Q: How does a nanobody grip a site where greasy side chains lie among charged and polar ones? The target is a gamma-butyrobetaine hydroxylase-like N-terminal domain-containing protein from unclassified Chloroflexota.

The target sequence, possibly one domain of the protein, is: MHADRGAGTLEIEWPDGHRTVYDAPTLRWLCPCASCRGEAGMPGWLDSNPTLTPEQTRLVDAVLVGSYALCPTWADGHHTGIYPFERLREACPCPEDVARRAAAAEGGRR

The starting nanobody is: EVQLAESGGGLVEPGGSLRLSCAASGRISSNYLLGWGRQAPGKQRELVATIAGNGVANYVDSVKGRFTISRDNAKNTVYLQMNSLKPEDTAVYYCNAERPNYYGGSSMSWGQGTQVTVSS

Structure prediction before any mutation:
Amino acid sequence: MHADRGAGTLEIEWPDGHRTVYDAPTLRWLCPCASCRGEAGMPGWLDSNPTLTPEQTRLVDAVLVGSYALCPTWADGHHTGIYPFERLREACPCPEDVARRAAAAEGGRR
Amino acid sequence: EVQLAESGGGLVEPGGSLRLSCAASGRISSNYLLGWGRQAPGKQRELVATIAGNGVANYVDSVKGRFTISRDNAKNTVYLQMNSLKPEDTAVYYCNAERPNYYGGSSMSWGQGTQVTVSS
Repeated sequence: MHADRGAGTLEIEWPDGHRTVYDAPTLRWLCPCASCRGEAGMPGWLDSNPTLTPEQTRLVDAVLVGSYALCPTWADGHHTGIYPFERLREACPCPEDVARRAAAAEGGRR
Repeated sequence: EVQLAESGGGLVEPGGSLRLSCAASGRISSNYLLGWGRQAPGKQRELVATIAGNGVANYVDSVKGRFTISRDNAKNTVYLQMNSLKPEDTAVYYCNAERPNYYGGSSMSWGQGTQVTVSS
């Protein structure tokens, strides 16, 4: 697995050769931290569907957390999101993975 | 919740071109992954193209090189330019918008569809 930060993107090459490219805004919207997603029944900041500023969506750095996750740092100073690679693979924006998520959202529709 | 409306479908001969448009209600700039899917009679719906907020596009192999997805965030619009159309491209085409959601079920919006028929 190899992760590489470009201008406004994060690229991940997985062990099976699949390649995921996240744009920075999409990655910010996926932030799993308690402030962004809430906890204990309280809504997170992103639940209100806010308009994000350029600084909130500018990726400044990303560091590994052990061998299982990334921790991005954003230009607004936000750095509390720990993104497991398993989740980054599941959320891939390619058409096949969007189709997989769309089918799951329909919940066995027949 | 965003509502999506497709247009631009029609009847075209093999080898022809069409450009589909999808207008969104509400803002869909950087917080949505946009796409086009299609459903042929008797088949399951498939995604053929996606485009992220910064313009990164992905395609399935069957349309790569023939279809181009694009977005105009100022107009809340996503497009699908379809060239070199084949009879197997015949389907109802749907615009799709996905809001990223780390913890919950997918937040997907689909339009009502526009028919594309490729026939001589």

A: It has to cover nonpolar surface on the target's helices and loops while finding partners for the polar groups it buries. Every structure here is computed, and every gain, loss or tie is an estimate rather than a measurement. Residues are numbered sequentially along each chain, not by an antibody scheme. Each mutant is compared with the template, the best design so far.

Q: Does changing the binder's leucine 33 to phenylalanine, in CDR1, bring stronger binding than the starting design has?

A: No, predicted binding weakens. Leu33 rests against the target's Pro93, whereas the mutant cannot be placed on the target reliably. A rigid aromatic ring may be too bulky here, though there are no contacts to confirm that.

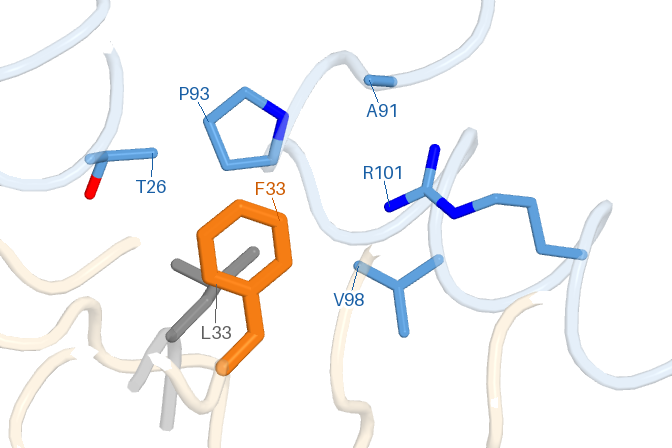
Leucine 33 to phenylalanine near the target's Pro93, with the old side chain gray, the new one orange and target residues blue. Only one of the repeated predictions is pictured each time, with dashes for its possible hydrogen bonds; the discussion ignores those that don't recur across predictions.

Q: After changing arginine 27 to serine, also in CDR1, how well does the nanobody bind?

A: Probably about as well as before. Arg27 hydrogen-bonds to the target's Thr51, while the short serine makes no lasting contact. That bond seems to be worth little, perhaps because water can replace it. The template stays.

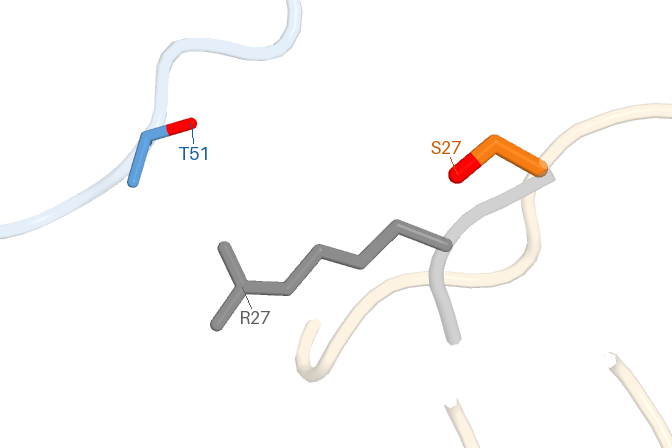
Arginine 27 to serine, with the target's Thr51.

Q: If the binder's leucine 33 goes to isoleucine, is the complex more or less stable?

A: More stable, by prediction, and this becomes the template. Both isomers touch the target's Pro93. Elsewhere, the binder's Asn54 gains contact with the target's Pro25, and the binder's Met108 leaves the target's Val98. Isoleucine branches closer to the backbone and may fit more snugly, but the contacts do not settle the reason.

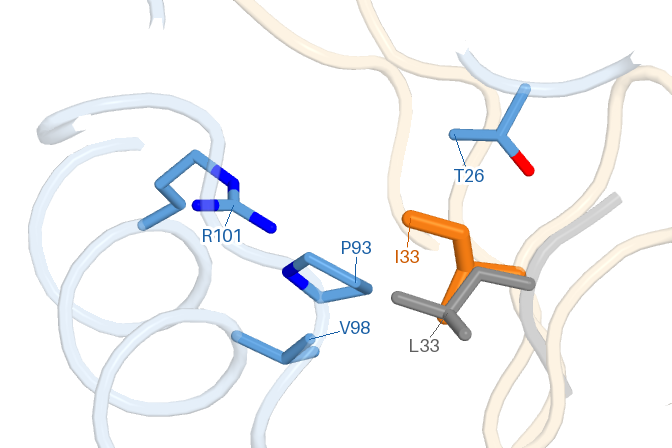
Leucine 33 to isoleucine, with the target's Thr26, Pro93, Val98 and Arg101.

Q: Is the mutant with glutamate 98 changed to glutamine, in CDR3, expected to keep, gain or lose binding?

A: It is likely to lose a great deal. The binder's Glu98 forms a salt bridge with the target's Arg101, and with glutamine no dependable model of the complex emerges. The two side chains are nearly the same shape, so the missing negative charge is the probable cause.

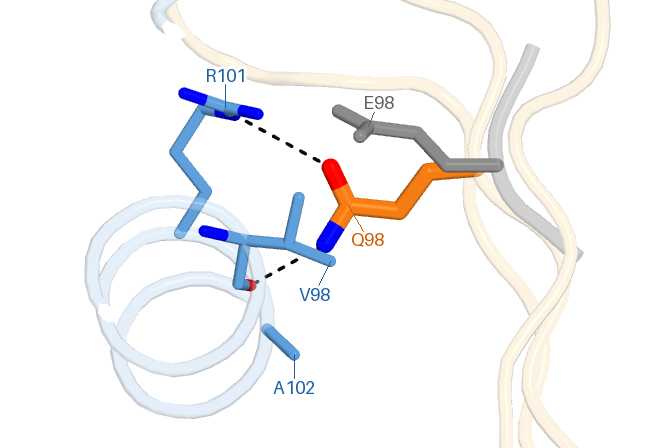
Glutamate 98 to glutamine, with the target's Val98, Arg101 and Ala102.

Q: Does changing the next binder residue, arginine 99, to glycine strengthen binding?

A: No, predicted binding matches the template's, so arginine stays. It hydrogen-bonds to the backbone of the target's Asp47 and lies against the target's Asn49, and glycine keeps neither contact. The binder's Tyr103 also replaces its Tyr102 against the target's Arg87, among other shifts. The loop may compensate by rearranging.

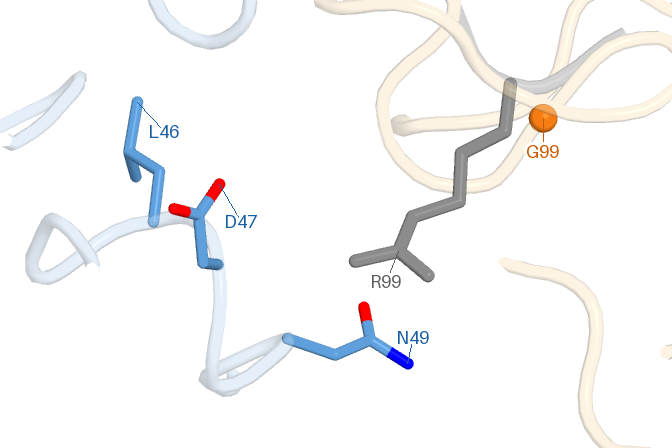
Arginine 99 to glycine, with the target's Leu46, Asp47 and Asn49.

Q: With tyrosine 102 changed to proline, further along CDR3, how well does it bind?

A: Probably better than before, and the template now carries Pro102 along with Ile33. Tyrosine touches the target's Pro32, Pro84 and Arg87, whereas proline keeps Pro32 and meets the target's Leu30 and Arg37. The binder's Gly53 also gains a backbone hydrogen bond to the target's Thr26. The compact ring plausibly suits this neighboring patch while stiffening the loop.

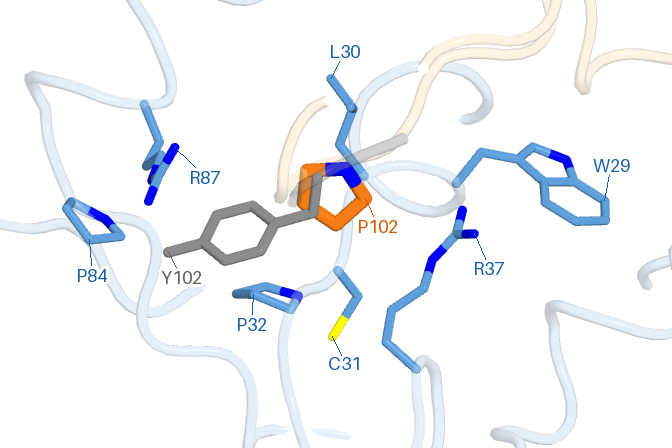
Tyrosine 102 to proline, with target residues including Leu30, Pro32, Arg37 and Arg87.

Q: Would changing asparagine 31 to aspartate, in CDR1, make the complex more or less stable?

A: Less stable in the prediction, so Asn31 remains. Both residues lie against the target's Trp29, but only asparagine hydrogen-bonds to the target's Asn49. The binder's Arg99 picks up a bond to Asn49, while its Gly53 loses the one to the target's Thr26. Aspartate's side chain cannot donate a hydrogen bond, and its charge may be costly beside an aromatic ring.

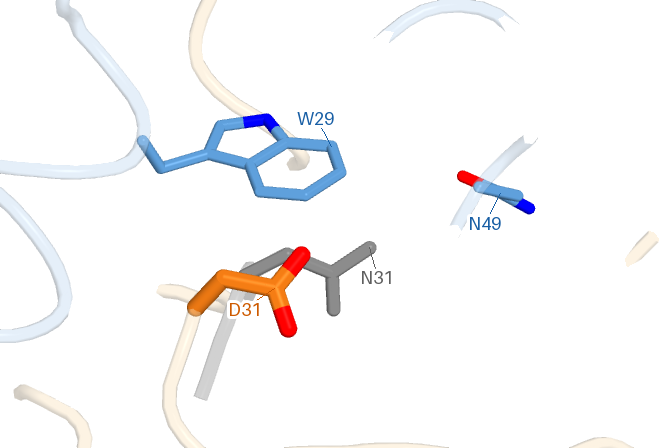
Asparagine 31 to aspartate, with the target's Trp29 and Asn49.

Q: Should changing the same asparagine 31 to serine keep, gain or lose binding?

A: It is likely to keep it, and the template is unchanged. Serine preserves both the contact with the target's Trp29 and the hydrogen bond to its Asn49. Together with the aspartate result, this suggests the position suits a neutral side chain that can donate a hydrogen bond.

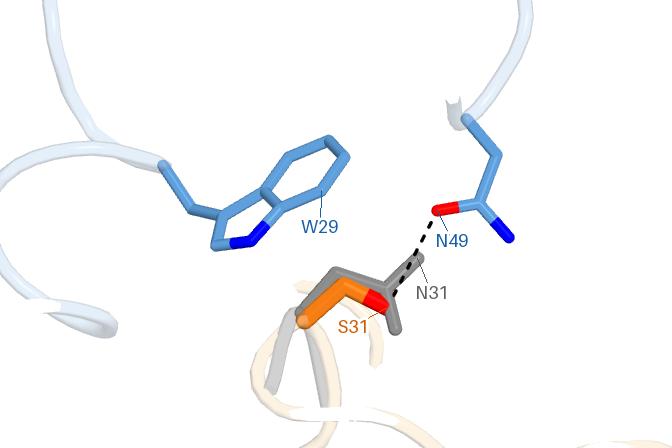
Asparagine 31 to serine, with the target's Trp29 and Asn49.

Q: Does changing asparagine 96 to tyrosine, at the base of CDR3, give stronger binding?

A: No, modelled binding weakens, and the substitution is dropped. Asn96 only grazes the target's Val98, while tyrosine presses against both Val98 and the target's Ala102. Other contacts appear too, but the binder's Ile33 loses one with the target's Thr26. The large ring may nudge the nanobody out of its preferred seat.

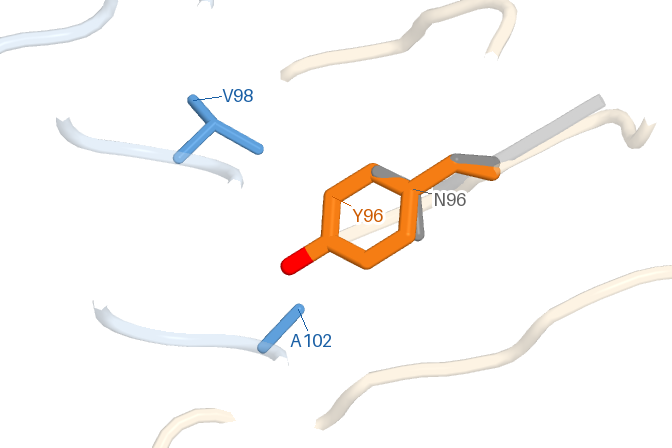
Asparagine 96 to tyrosine, with the target's Val98 and Ala102.

Q: How well does it bind after changing asparagine 58 to aspartate, in CDR2?

A: Probably about as well as the template, which stays. Either residue sits against the target's Cys94 and Pro95, and in the mutant the binder's Arg27 adds a hydrogen bond to the backbone of the target's Asn49. The new charge may be tolerated because it can still reach water.

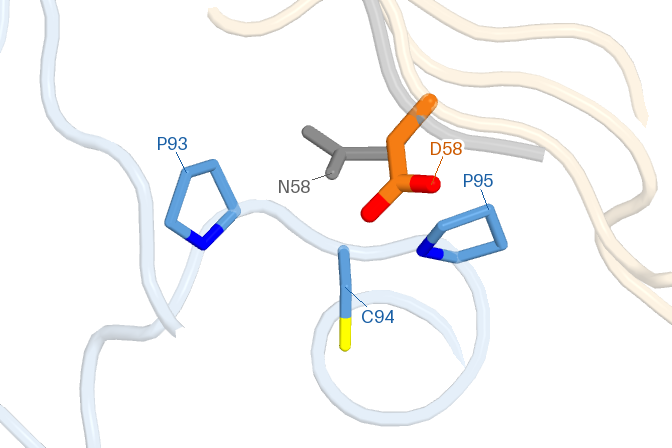
Asparagine 58 to aspartate, with the target's Pro93, Cys94 and Pro95.

Q: And if asparagine 58 goes to valine, is the complex more or less stable?

A: About equally stable, by prediction, so Asn58 is kept. Valine covers the same target residues, Cys94 and Pro95. Since an amide, an acid and a hydrocarbon fare alike, this contact appears indifferent to polarity among modestly sized side chains.

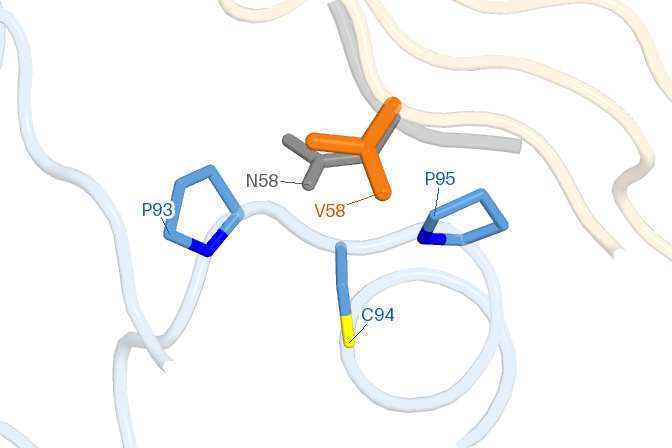
Asparagine 58 to valine, with the target's Pro93, Cys94 and Pro95.

Q: Is changing threonine 50 to leucine, also in CDR2, expected to keep, gain or lose binding?

A: A large loss is likely. The binder's Thr50 hydrogen-bonds to the backbone of the target's Pro93 and nestles against its Pro95 and Val98. Leucine keeps those nonpolar contacts and adds the target's Cys94, but loses the bond. Contacts with the target's Pro25 and Thr26 also go, and new hydrogen bonds elsewhere do not compensate. Leucine probably crowds the site and leaves a backbone carbonyl unpaired.

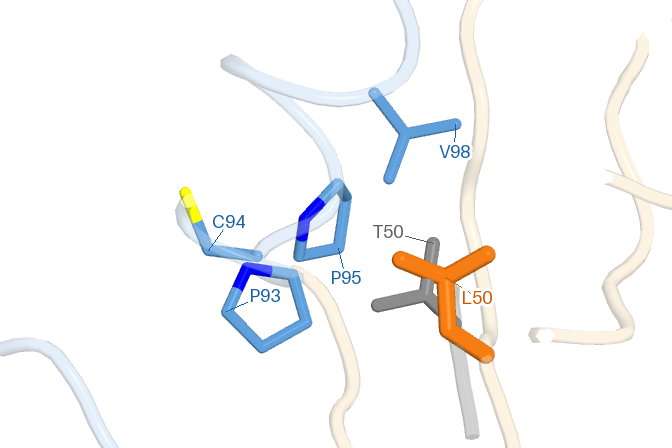
Threonine 50 to leucine, with the target's Pro93, Cys94, Pro95 and Val98.

Q: Does changing the binder's glutamate 98 to leucine strengthen binding?

A: No, predicted binding weakens sharply. Leucine cannot form the salt bridge with the target's Arg101, and the mutant has no trustworthy bound arrangement. A polar and a nonpolar replacement both fare badly, which points to the charge they both lack. Glu98 stays.

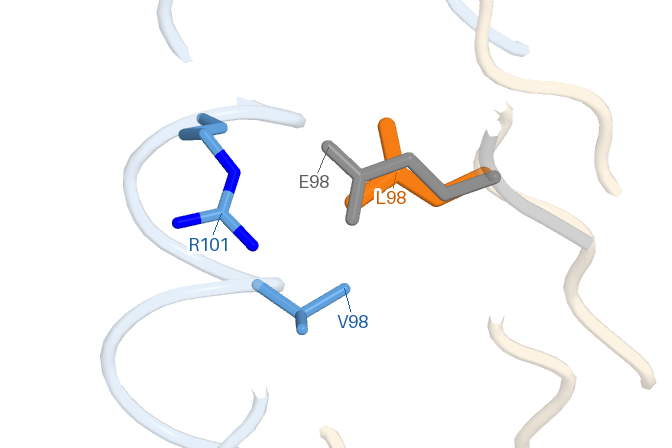
Glutamate 98 to leucine, with the target's Val98 and Arg101.

Q: After changing the binder's threonine 50 to aspartate, how well does it bind?

A: Probably far less well, so Thr50 stays. Aspartate still touches the target's Pro95, but loses the contact with Val98 and the hydrogen bond to the Pro93 backbone. The binder's Ile33 and Gly53 also let go of the target's Thr26. Like leucine, aspartate has no hydroxyl to offer that carbonyl, and it probably pays for burying a charge as well.

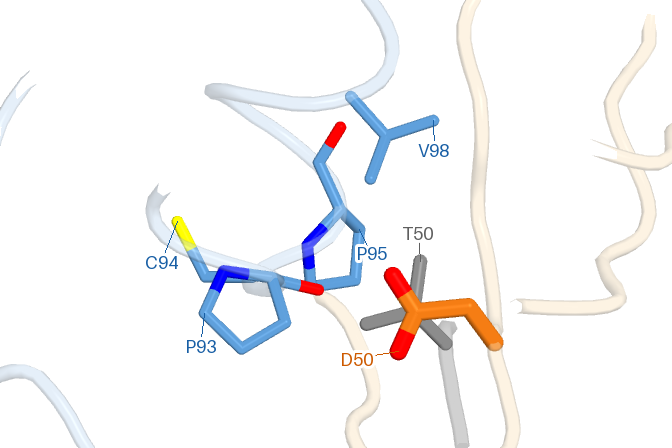
Threonine 50 to aspartate, with the target's Pro93, Cys94, Pro95 and Val98.

Q: Would changing tyrosine 59 to aspartate, in CDR2, leave the complex more or less stable?

A: About equally stable in the prediction, and the template stands. Both residues merely brush the target's Pro95, which may explain why so different a side chain matters so little. Hydrogen bonds appear from the binder's Arg27 and Trp110 to the target's Asn49 backbone and Glu106, respectively, without evident benefit.

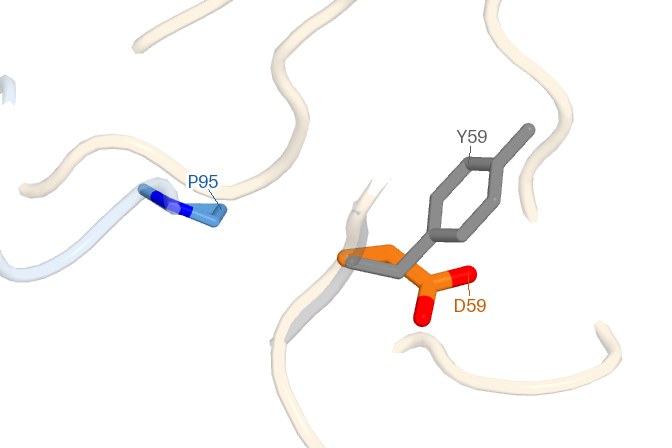
Tyrosine 59 to aspartate, with the target's Pro95.

Q: Is the mutant with asparagine 54 changed to glycine, in the same loop, expected to keep, gain or lose binding?

A: It is likely to gain, and Gly54 joins the template. Asn54 leans on the target's Asp23 and Pro25 and makes a backbone hydrogen bond to Asp23, and glycine retains only that bond. The binder's Val56 gains a backbone bond to Asp23 as its Gly53 loses one, and contacts shift in the other two CDRs. Glycine's flexibility may let the turn wrap its backbone around the target's aspartate more comfortably.

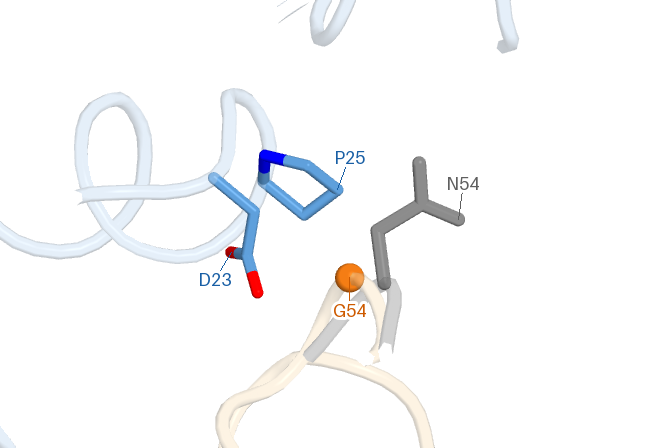
Asparagine 54 to glycine, with the target's Asp23 and Pro25.

Q: Does changing the binder's arginine 27 to lysine bring stronger binding?

A: No, computed binding is about level, so Arg27 remains. In this template it hydrogen-bonds to the backbone of the target's Asn49, whereas lysine only skims the target's Thr51. As with serine, giving up the arginine's bond seems to cost little.

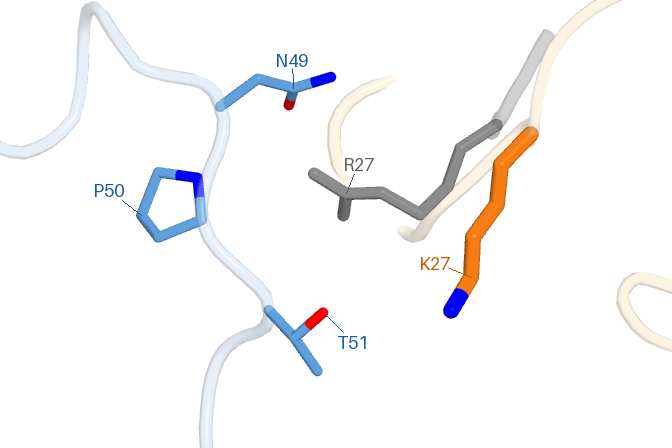
Arginine 27 to lysine, with the target's Asn49, Pro50 and Thr51.

Q: After changing glycine 53 to leucine, in CDR2, how well does it bind?

A: Probably about as well as before, and Gly53 is kept. Leucine preserves the backbone hydrogen bond to the target's Thr26 and adds side-chain contact with its Pro25, Thr26 and Trp29. Among other shifts, the binder's Arg27 and Ser30 lose their hydrogen bonds to the target's Asn49 and Trp29. The gains and losses may simply cancel.

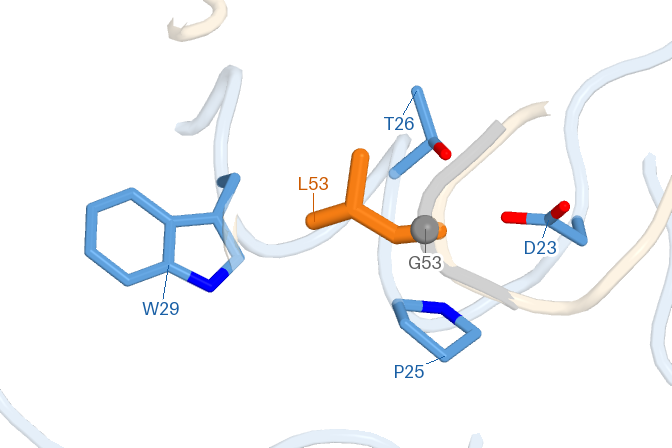
Glycine 53 to leucine, with the target's Asp23, Pro25, Thr26 and Trp29.

Q: Which design comes out best overall?

A: The one combining leucine 33 to isoleucine, tyrosine 102 to proline and asparagine 54 to glycine. It is predicted to bind far better than the starting nanobody, with a confidently modelled interface.

Its sequence is: EVQLAESGGGLVEPGGSLRLSCAASGRISSNYILGWGRQAPGKQRELVATIAGGGVANYVDSVKGRFTISRDNAKNTVYLQMNSLKPEDTAVYYCNAERPNPYGGSSMSWGQGTQVTVSS

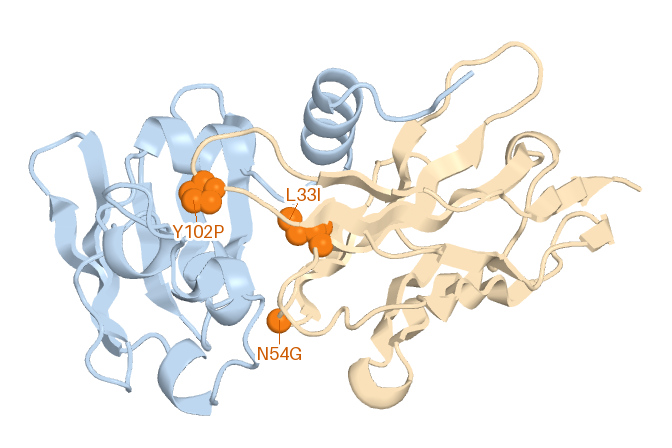
The whole final complex, with the target pale blue, the binder pale orange and the side chains that differ from the start as orange spheres.

Q: What does this target want from a binder?

A: Above all, the predictions favor keeping two polar anchors on the binder: a negative charge at 98 for the target's Arg101, and threonine at 50, whose hydroxyl meets the target's Pro93 backbone beside Pro95 and Val98. They also favor isoleucine at 33 against the target's Pro93, proline at 102 among its Leu30, Pro32 and Arg37, and glycine at 54 in the turn that binds its Asp23. Binder position 31 suits a neutral hydrogen-bond donor beside the target's Trp29 and Asn49.

Binder positions 27, 53, 58, 59 and 99 tolerate the substitutions tried. The predictions disfavor aromatic bulk at 33 or 96, aspartate at 31 or 50, leucine at 50 and loss of the charge at 98. Fit and well-placed polar partners appear to matter more here than added contact.